Mutating a nanobody against a bacterial SpoIIAA-like protein

Target, a bacterial SpoIIAA-like protein: MTDLKVIKTDWEPANRLIVTHISGDLDKEDVIRWEESLQAALDQVEDGGTFRIFVNLHGFTALNFDAHKHFRNIIPLTLAEYGWRVGYVAMFEEEASGLVLSSKRNIRCLAAAHCHQDETKIAKYESLYSSPNERFFTDPEMAEAWIRSIA

Starting nanobody, numbered sequentially rather than by an antibody scheme: QVQLVESGGGLVQAGGSLRLSCAASGLTFSNYELGWFRQAPGKEREFVAAINVGGSTNYADSVKGRFTISRDNSKNTQYLQMNSLKPEDTAVYYCAAFRPRSSAFYEPDIYWGQGTQVTVSS

Predicted complex (target, then binder):
Amino acid sequence: MTDLKVIKTDWEPANRLIVTHISGDLDKEDVIRWEESLQAALDQVEDGGTFRIFVNLHGFTALNFDAHKHFRNIIPLTLAEYGWRVGYVAMFEEEASGLVLSSKRNIRCLAAAHCHQDETKIAKYESLYSSPNERFFTDPEMAEAWIRSIA
Amino acid sequence: QVQLVESGGGLVQAGGSLRLSCAASGLTFSNYELGWFRQAPGKEREFVAAINVGGSTNYADSVKGRFTISRDNSKNTQYLQMNSLKPEDTAVYYCAAFRPRSSAFYEPDIYWGQGTQVTVSS
């Protein structure tokens, strides 16, 4: 049986929405390809523009520790380039201490939805690290509906 | 209930060798990626070595060629052989177990030992 991996990032300009999706058992090379797909989608956002992001990790697991370590840096570091500090980064001392907010090409991230199958961790993150424009979900349909509803 | 217990640390002269051991209770190492991390005073915990379920190994550049990680699944134990020790290797060394394909949300599922001190004198 084939090992079903999903690595896909789309920019929807009419909705100002980046949808990035990974699923399956990913190694470090897979995670690097994901990082590249996210950068390619962000390159399509016009200078001075804005975006919201749906980070859909439903079905994702890291194959090993090295893959996980690389994976967890991608969203905090990437969104910081666009003025967005994820609520949970303070939990990771190394990443938090090195995080620099900037405004690459004068583009700004305005909101983020995060989705993953781990009910216990999602409940923790929603309780401790959510904000009016950043939320955590187990259900991808609920996450997508929420991020699309934000004006 | 899960416990990882390190042993074999101590004081050694530069150029010497130590062998660290880590025994587990409450989990079966054969299903886990195993590793060693270390933390020197005033520094962040850093990766040293890992060995996956299939026996493939990975090392931090600073220890390649000097350190060897191994596992003995029949004893539920892993080892770190440390040769050609340098004062820079002085740190608390932590045993770790990472379950492959576990939850991979931003916070990993890792079990840690309590640590064992290694001091390398010049």
């Amino acid at each position: 049986m084939t090992d079903l991996k999903v690595i896909k990032t789309d920019w929807e300009p009419a909705n100002r929405l980046i949808v990035t999706h990974i699923s399956g058992d990913l190694d470090k090379e897979d995670v690097i390809r994901w990082e590249e797909s996210l950068q390619a989608a962000l390159d399509q956002v016009e200078d001075g523009g804005t975006f919201r992001i749906f980070v859909n990790l439903h079905g994702f697991t890291a194959l090993n520790f090295d893959a996980h370590k690389h994976f967890r840096n991608i969203i905090p570091l990437t969104l910081a380039e666009y003025g967005w500090r994820v609520g949970y980064v303070a939990m990771f001392e190394e990443e938090a201490s090195g995080l620099v907010l900037s405004s690459k090409r004068n583009i700004r991230c305005l909101a983020a939805a995060h989705c993953h199958q781990d009910e216990t961790k999602i409940a923790k993150y929603e309780s401790l690290y959510s904000s009016p424009n950043e939320r955590f979900f187990t259900d991808p349909e609920m996450a997508e509906a929420w991020i699309r509803s934000i004006a | 209930q899960v416990q990882l217990v390190e042993s074999g640390g101590g004081l050694v002269q530069a150029g010497g060798s130590l062998r660290l051991s880590c025994a587990a209770s409450g989990l079966t190492f054969s299903n886990y990626e195993l590793g060693w991390f270390r933390q020197a005073p005033g520094k962040e915990r850093e990766f040293v070595a890992a060995i996956n379920v299939g026996g493939s190994t990975n090392y931090a550049d600073s220890v390649k060629g000097r350190f060897t990680i191994s596992r003995d699944n029949s004893k539920n134990t892993q080892y770190l052989q440390m040769n050609s020790l340098k004062p820079e290797d002085t740190a608390v060394y932590y045993c770790a177990a990472f379950r492959p394909r576990s939850s991979a949300f931003y916070e990993p599922d890792i079990y840690w030992g309590q640590g064992t001190q290694v001091t390398v004198s010049s």

All structures and effects on binding described here were computed, and none was measured in a laboratory.

1. Per the model, E107A moved binding downward relative to the template (the best design so far, here the starting nanobody). In the binder's CDR3, E107 had rested against target M91, F92 and Y125, formed a salt bridge with K124 and made backbone hydrogen bonds with K121 and Y125. Alanine has neither the charge nor the reach of glutamate, which may be why the mutant could not be placed reliably on the target.

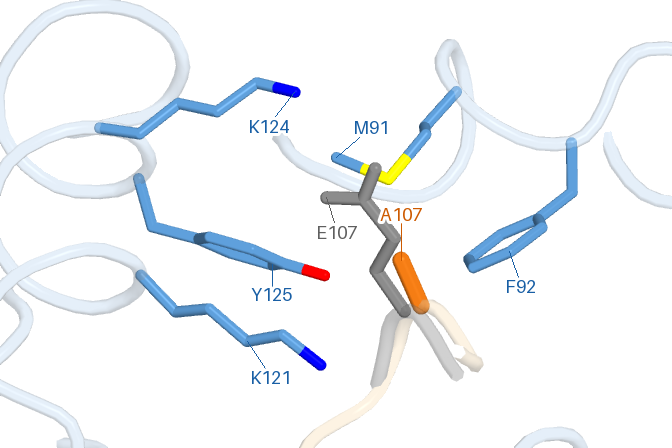
E107A beside target M91, F92, K121, K124 and Y125, with the old side chain gray, the new one orange and target residues blue. The close-ups each come from a single predicted structure, whose polar contacts are dashed; the text goes by what most predictions agree on, which may be fewer bonds.

2. The predicted effect of Y106F on binding was strongly negative. This CDR3 tyrosine had sat among target L57, F71, Y88, F92 and Y125 and hydrogen-bonded to H114. Phenylalanine lacks only the hydroxyl, yet no dependable binding mode emerged. The likely reading is that this largely hydrophobic pocket also needs a polar partner for its histidine.

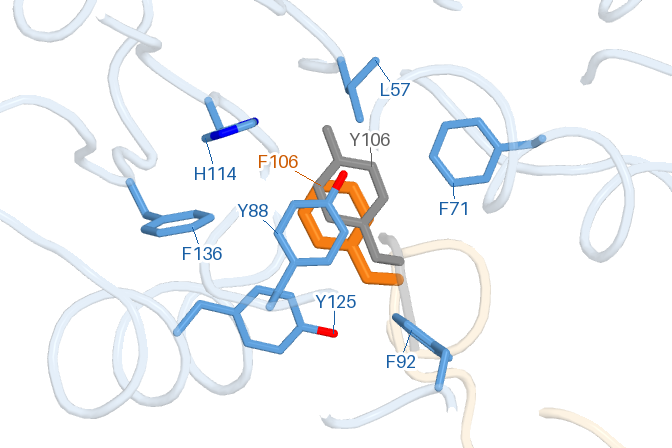
Y106F among target L57, F71, Y88, F92, H114 and Y125.

3. The computed outcome of S102K/F105N for engagement of the target was a large loss. In CDR3, S102 had only grazed target T61, whereas F105 had nestled against target L57, H116, K121, I122, Y125 and F136. The mutant's placement was uncertain. A small polar amide is a poor substitute for a phenyl ring in such surroundings, so F105N was the likelier cause, although the lysine was not tested separately.

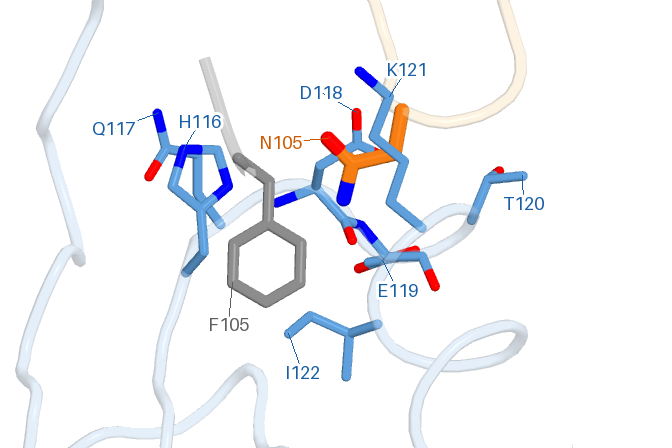
F105N laid onto the template's pose, near target H116, D118, K121 and I122.

4. With F105L, affinity for the target was expected to decrease. Leucine kept this CDR3 position hydrophobic, but the model no longer settled on a convincing complex. Hydrophobicity alone therefore seemed insufficient: the larger, flat ring probably filled the space between target L57, H116, I122 and Y125 better than a branched chain could.

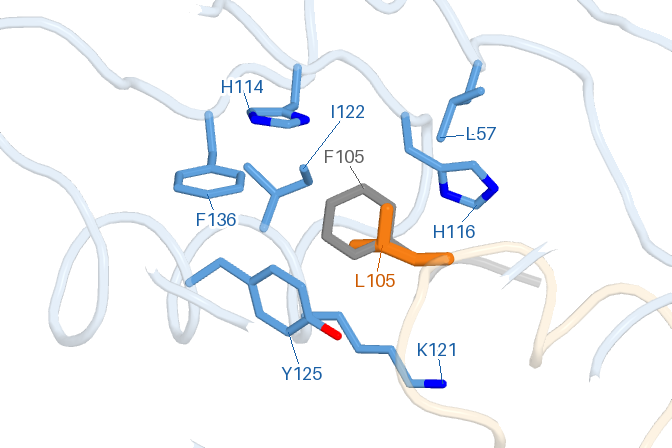
F105L with target L57, H116, K121, I122, Y125 and F136.

5. A104D/F105S/Y106H/P108L was predicted to be strongly affinity-reducing. Within CDR3, A104 had brushed target F60, T61, A62, H68 and H116, and P108 had leaned on target H68. Between them, both well-packed aromatics became smaller and more polar, and no trustworthy pose resulted. Lost hydrophobic packing is a plausible explanation, but the mutations' separate contributions could not be resolved.

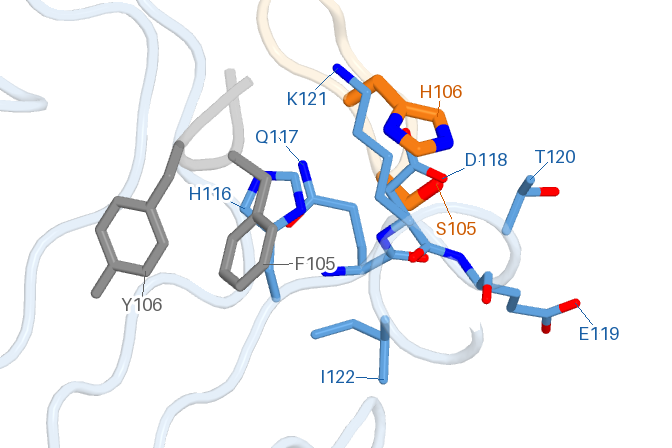
Y106H and F105S laid onto the template's pose, near target H116, D118, K121 and I122.

6. In terms of modelled binding, N52D/N58A/P100L/P108V was an improvement over the template. In CDR2, neither asparagine had held a steady contact; now D52 hydrogen-bonded to target N64 and A58 touched target D66. In CDR3, P100 had only skimmed target L63, while L100 lay against N64 and H68, and V108 added target F65 to the proline's contact with H68. Elsewhere, binder E107 gained a hydrogen bond to target Y125 but lost its backbone bond with K121, and binder F98 and R101 stopped packing against target N64 and D25, respectively. Fuller coverage of the target's N64 to H68 stretch probably outweighed those losses, though no single mutation could take the credit. This variant became the template.

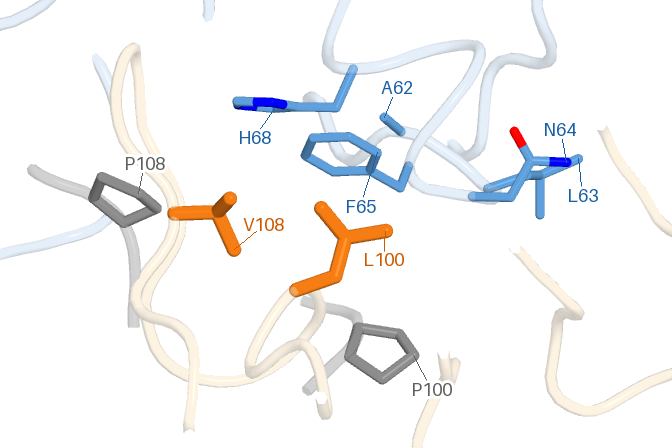
P100L and P108V near target N64, F65 and H68, with the old binder laid onto the new pose.

7. After F105Y/D109E, binding moved sharply downward, per the model. Binder F105 had occupied its pocket by target L57, I122 and F136, and D109, also in CDR3, had formed a salt bridge with target K121. Both mutations look conservative, yet the pose became unreliable. The added hydroxyl may not have fitted the pocket, the longer acid may have been misaligned with the lysine, or both.

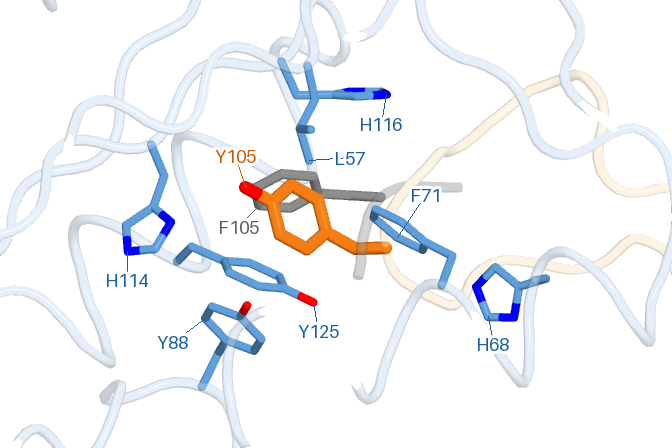
F105Y with target L57, H68, F71, Y88, H114, H116 and Y125.

8. The effect of E33N/F98M/E107D/D109Q on computed binding was negative. In CDR1, E33 had packed against target N64 and F65 and hydrogen-bonded to the F65 backbone; the shorter N33 made only glancing contact. In CDR3, M98 still touched target F65, and D107 formed salt bridges with both K121 and K124, but neutral Q109 lost the aspartate's bridge to K121. Binder A104 gained contact with target T61, while binder F105 and V108 lost target F136 and F65, respectively. The weakened polar contacts at binder positions 33 and 109 seemed the likeliest causes.

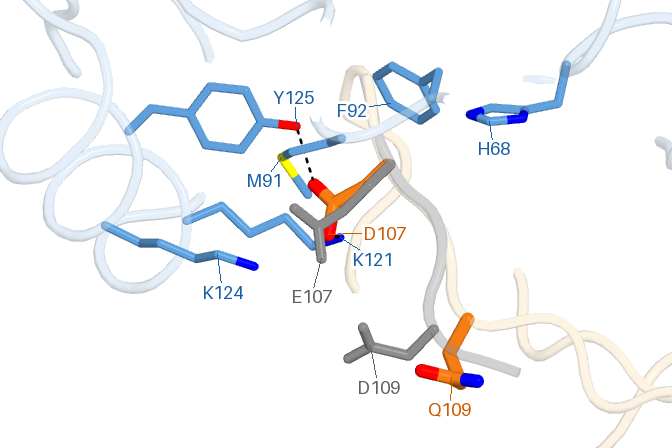
E107D and D109Q near target M91, F92, K121, K124 and Y125.

9. For E33L/F105M/Y106W/E107K, the predicted outcome was a large loss of target engagement. The mutations removed the binder's hydrogen-bonding groups facing target F65 and H114, reshaped both aromatic anchors and put a positive charge where glutamate had paired with target K124. Any of these could have hurt, and without a credible pose they could not be told apart.

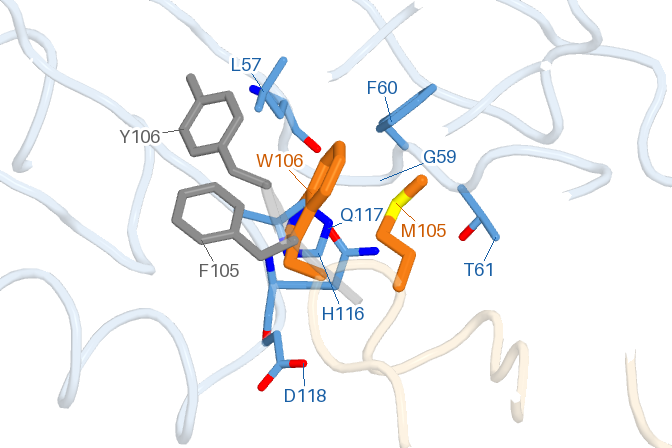
Y106W and F105M laid onto the template's pose, near target L57, F60, T61 and H116.

10. With V108R, the model suggested that affinity would decrease. Arginine still lay against target F65 and H68, as valine had, but binder L100 lost its packing against target N64 and H68. The long, charged side chain may have disturbed that part of CDR3. A mutation can keep its own contacts and still cost another residue its partners.

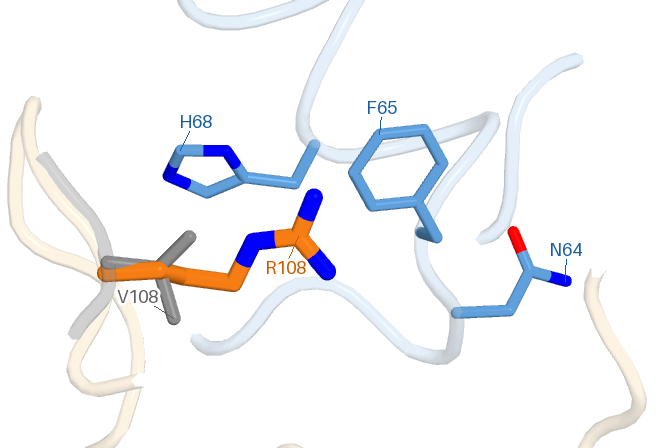
V108R beside target N64, F65 and H68.

11. R99L/E107D came out as strongly affinity-enhancing in the prediction. Binder D107 kept the contacts with target M91 and F92 and the hydrogen bonds to Y125, added packing against Y125, and formed its salt bridge with K121 instead of K124. Backbone hydrogen bonds from binder A104 and F105 to target H116 and H68, respectively, disappeared. CDR3 position 99 had no steady target contact before or after. The shorter acid may have fitted better, or L99 may have influenced the loop's shape; since E107D had also been part of the losing set in step 8, it could not be credited alone. Both mutations entered the template.

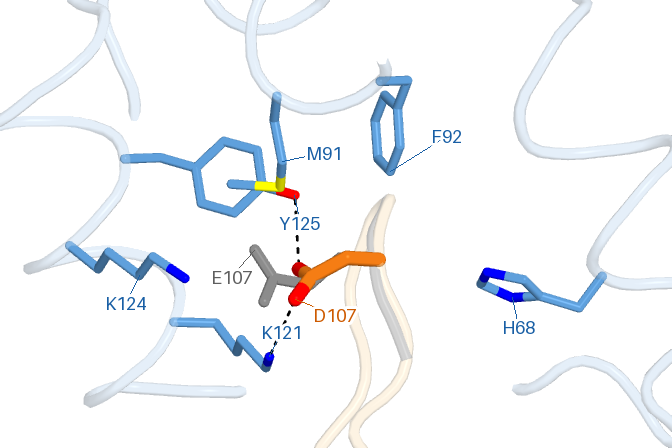
E107D with target M91, F92, K121, K124 and Y125.

12. In terms of predicted binding, Y106F/D109P was a major setback from the template. Binder F106 still touched target Y88 and F92, but left L57, F71, H114 and Y125 for R72, M91 and E95. P109 lost the salt bridge to target K121. Binder S102 picked up hydrogen bonds to target D118 and K121, while binder F47 lost its contact with target F65 and binder D52 its hydrogen bond to N64. Together with step 2, this suggested that the tyrosine hydroxyl held the ring in place, though proline could also have distorted CDR3.

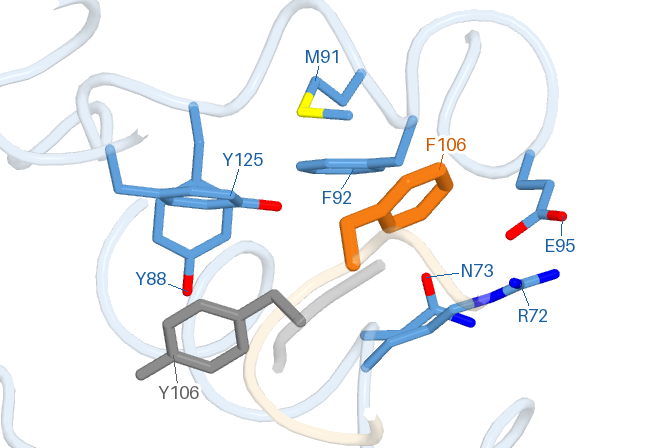
Y106F near target R72, Y88, M91, F92 and E95.

13. Per the model, L34M moved binding upward. This CDR1 residue made no steady contact with the target as either leucine or methionine, so the contacts did not explain the gain. The position usually points into the nanobody's core, which makes an effect on loop support conceivable. M34 was carried forward in the template.

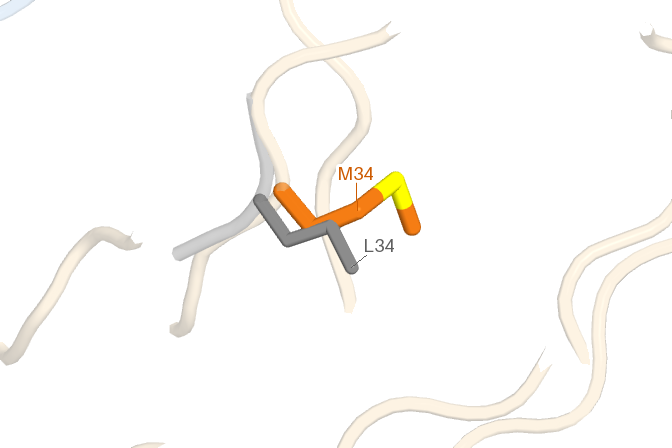
L34M, with no target residue close enough to be drawn.

14. The modelled effect of L100M on binding was about neutral. In CDR3, methionine kept leucine's contacts with target N64, F65 and H68 and also reached A62. The two similarly sized hydrophobic side chains apparently served this patch about equally well, and the extra contact brought no clear benefit. The template kept L100.

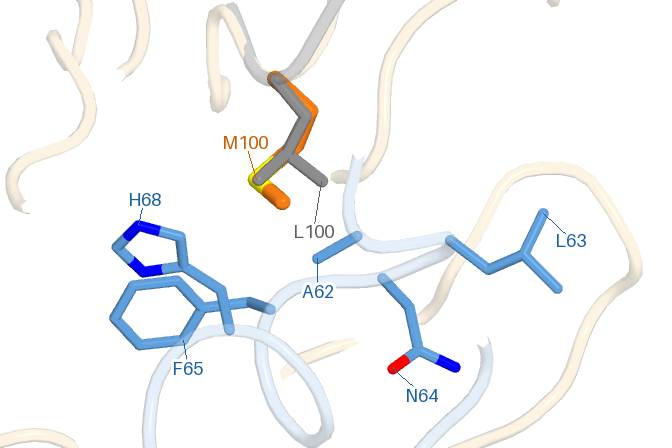
L100M beside target A62, N64, F65 and H68.

15. The outcome of S102D/S103G/F105L/Y106V was a large loss in computed engagement. Both CDR3 serines had been marginal contacts near target D118, whereas F105 and Y106 had been extensively packed. The mutant had no well-defined pose. In line with steps 2 and 4, smaller aliphatic residues probably underfilled the pocket and left target H114 without its partner. An acid near target D118 and a flexible glycine may have added to the cost.

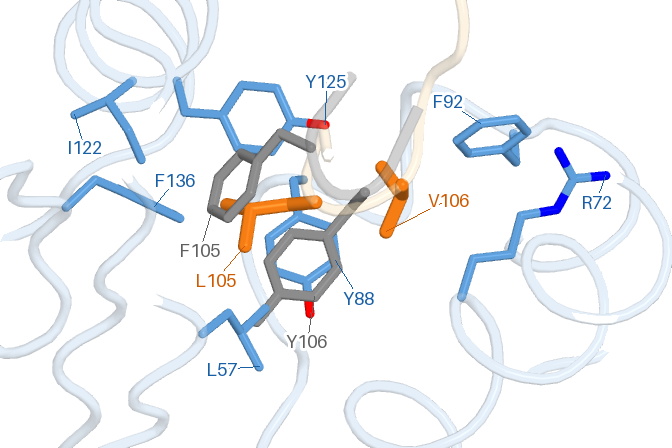
Y106V and F105L with target L57, Y88, F92, I122, Y125 and F136.

16. With D52S/F98Y/S103T/V108T, affinity was predicted to fall steeply. In CDR2, S52 lost the aspartate's hydrogen bond and packing with target N64. In CDR3, T108 kept target H68 but lost F65, Y98 stayed against F65, and T103 gained a backbone hydrogen bond with target K121. Binder A104 switched its backbone hydrogen bond from target D118 to H116, and framework E44 sat near target E94 instead of E93. A looser hold on target N64 and F65 was a plausible cause, though none of these mutations was tested alone.

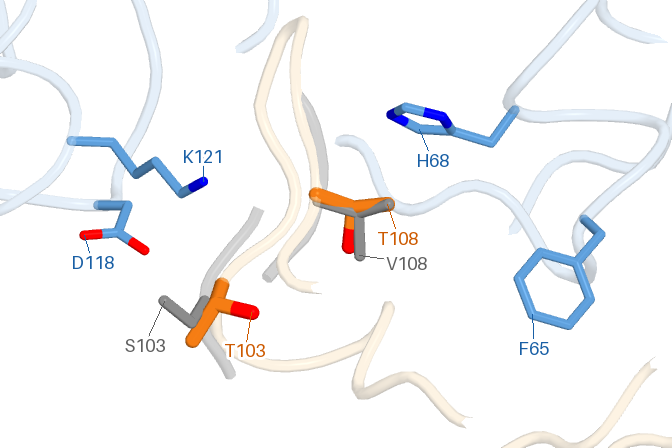
V108T and S103T with target F65, H68, D118 and K121.

17. The prediction marked D109Q as strongly affinity-reducing. Binder D109 had formed a salt bridge with target K121, and with a neutral amide in its place the model could not position the nanobody with confidence. That pointed to the charge pair, with geometry perhaps also mattering, given the glutamate variant in step 7. The same mutation had been compatible with a defined pose in step 8, so its cost may depend on the surrounding sequence.

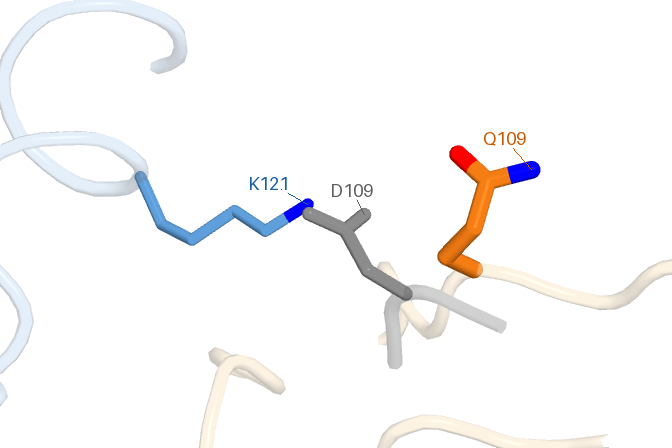
D109Q beside target K121.

The best design overall was the template from step 13, carrying L34M/N52D/N58A/R99L/P100L/E107D/P108V. Its predicted binding was far better than that of the starting nanobody, and its interface was modelled with confidence.

Its sequence: QVQLVESGGGLVQAGGSLRLSCAASGLTFSNYEMGWFRQAPGKEREFVAAIDVGGSTAYADSVKGRFTISRDNSKNTQYLQMNSLKPEDTAVYYCAAFLLRSSAFYDVDIYWGQGTQVTVSS

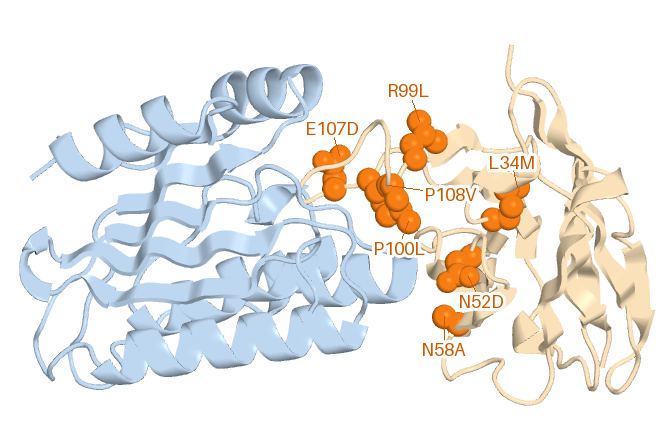
The whole final complex, with the target pale blue, the binder pale orange and side chains that differ from the start as orange spheres.

Against this target, the predictions favor a CDR3 anchored by phenylalanine at 105 and tyrosine at 106. These rings fill the hydrophobic site lined by target L57, F71, Y88, F92, I122, Y125 and F136, with the tyrosine hydrogen-bonding to H114. Beside them, the favored design has short acids at binder positions 107 and 109, both paired with target K121.

Around target N64, F65 and H68, the predictions favor a mix of hydrogen bonding and hydrophobic cover. Binder E33 and D52 supply the hydrogen bonds, while F37, F47, F98, a compact V108 and leucine or methionine at 100 supply the packing, with A58 against target D66. Binder M34 and L99 are worth keeping despite having no steady target contact, although only M34 was tested alone.

The predictions argue against replacing either aromatic anchor, even conservatively, against removing the negative charge at binder position 107 or 109, and against arginine at 108. Giving up the hydrogen bonds at binder positions 33 and 52 also looks unfavorable, though that evidence came only from combined mutations.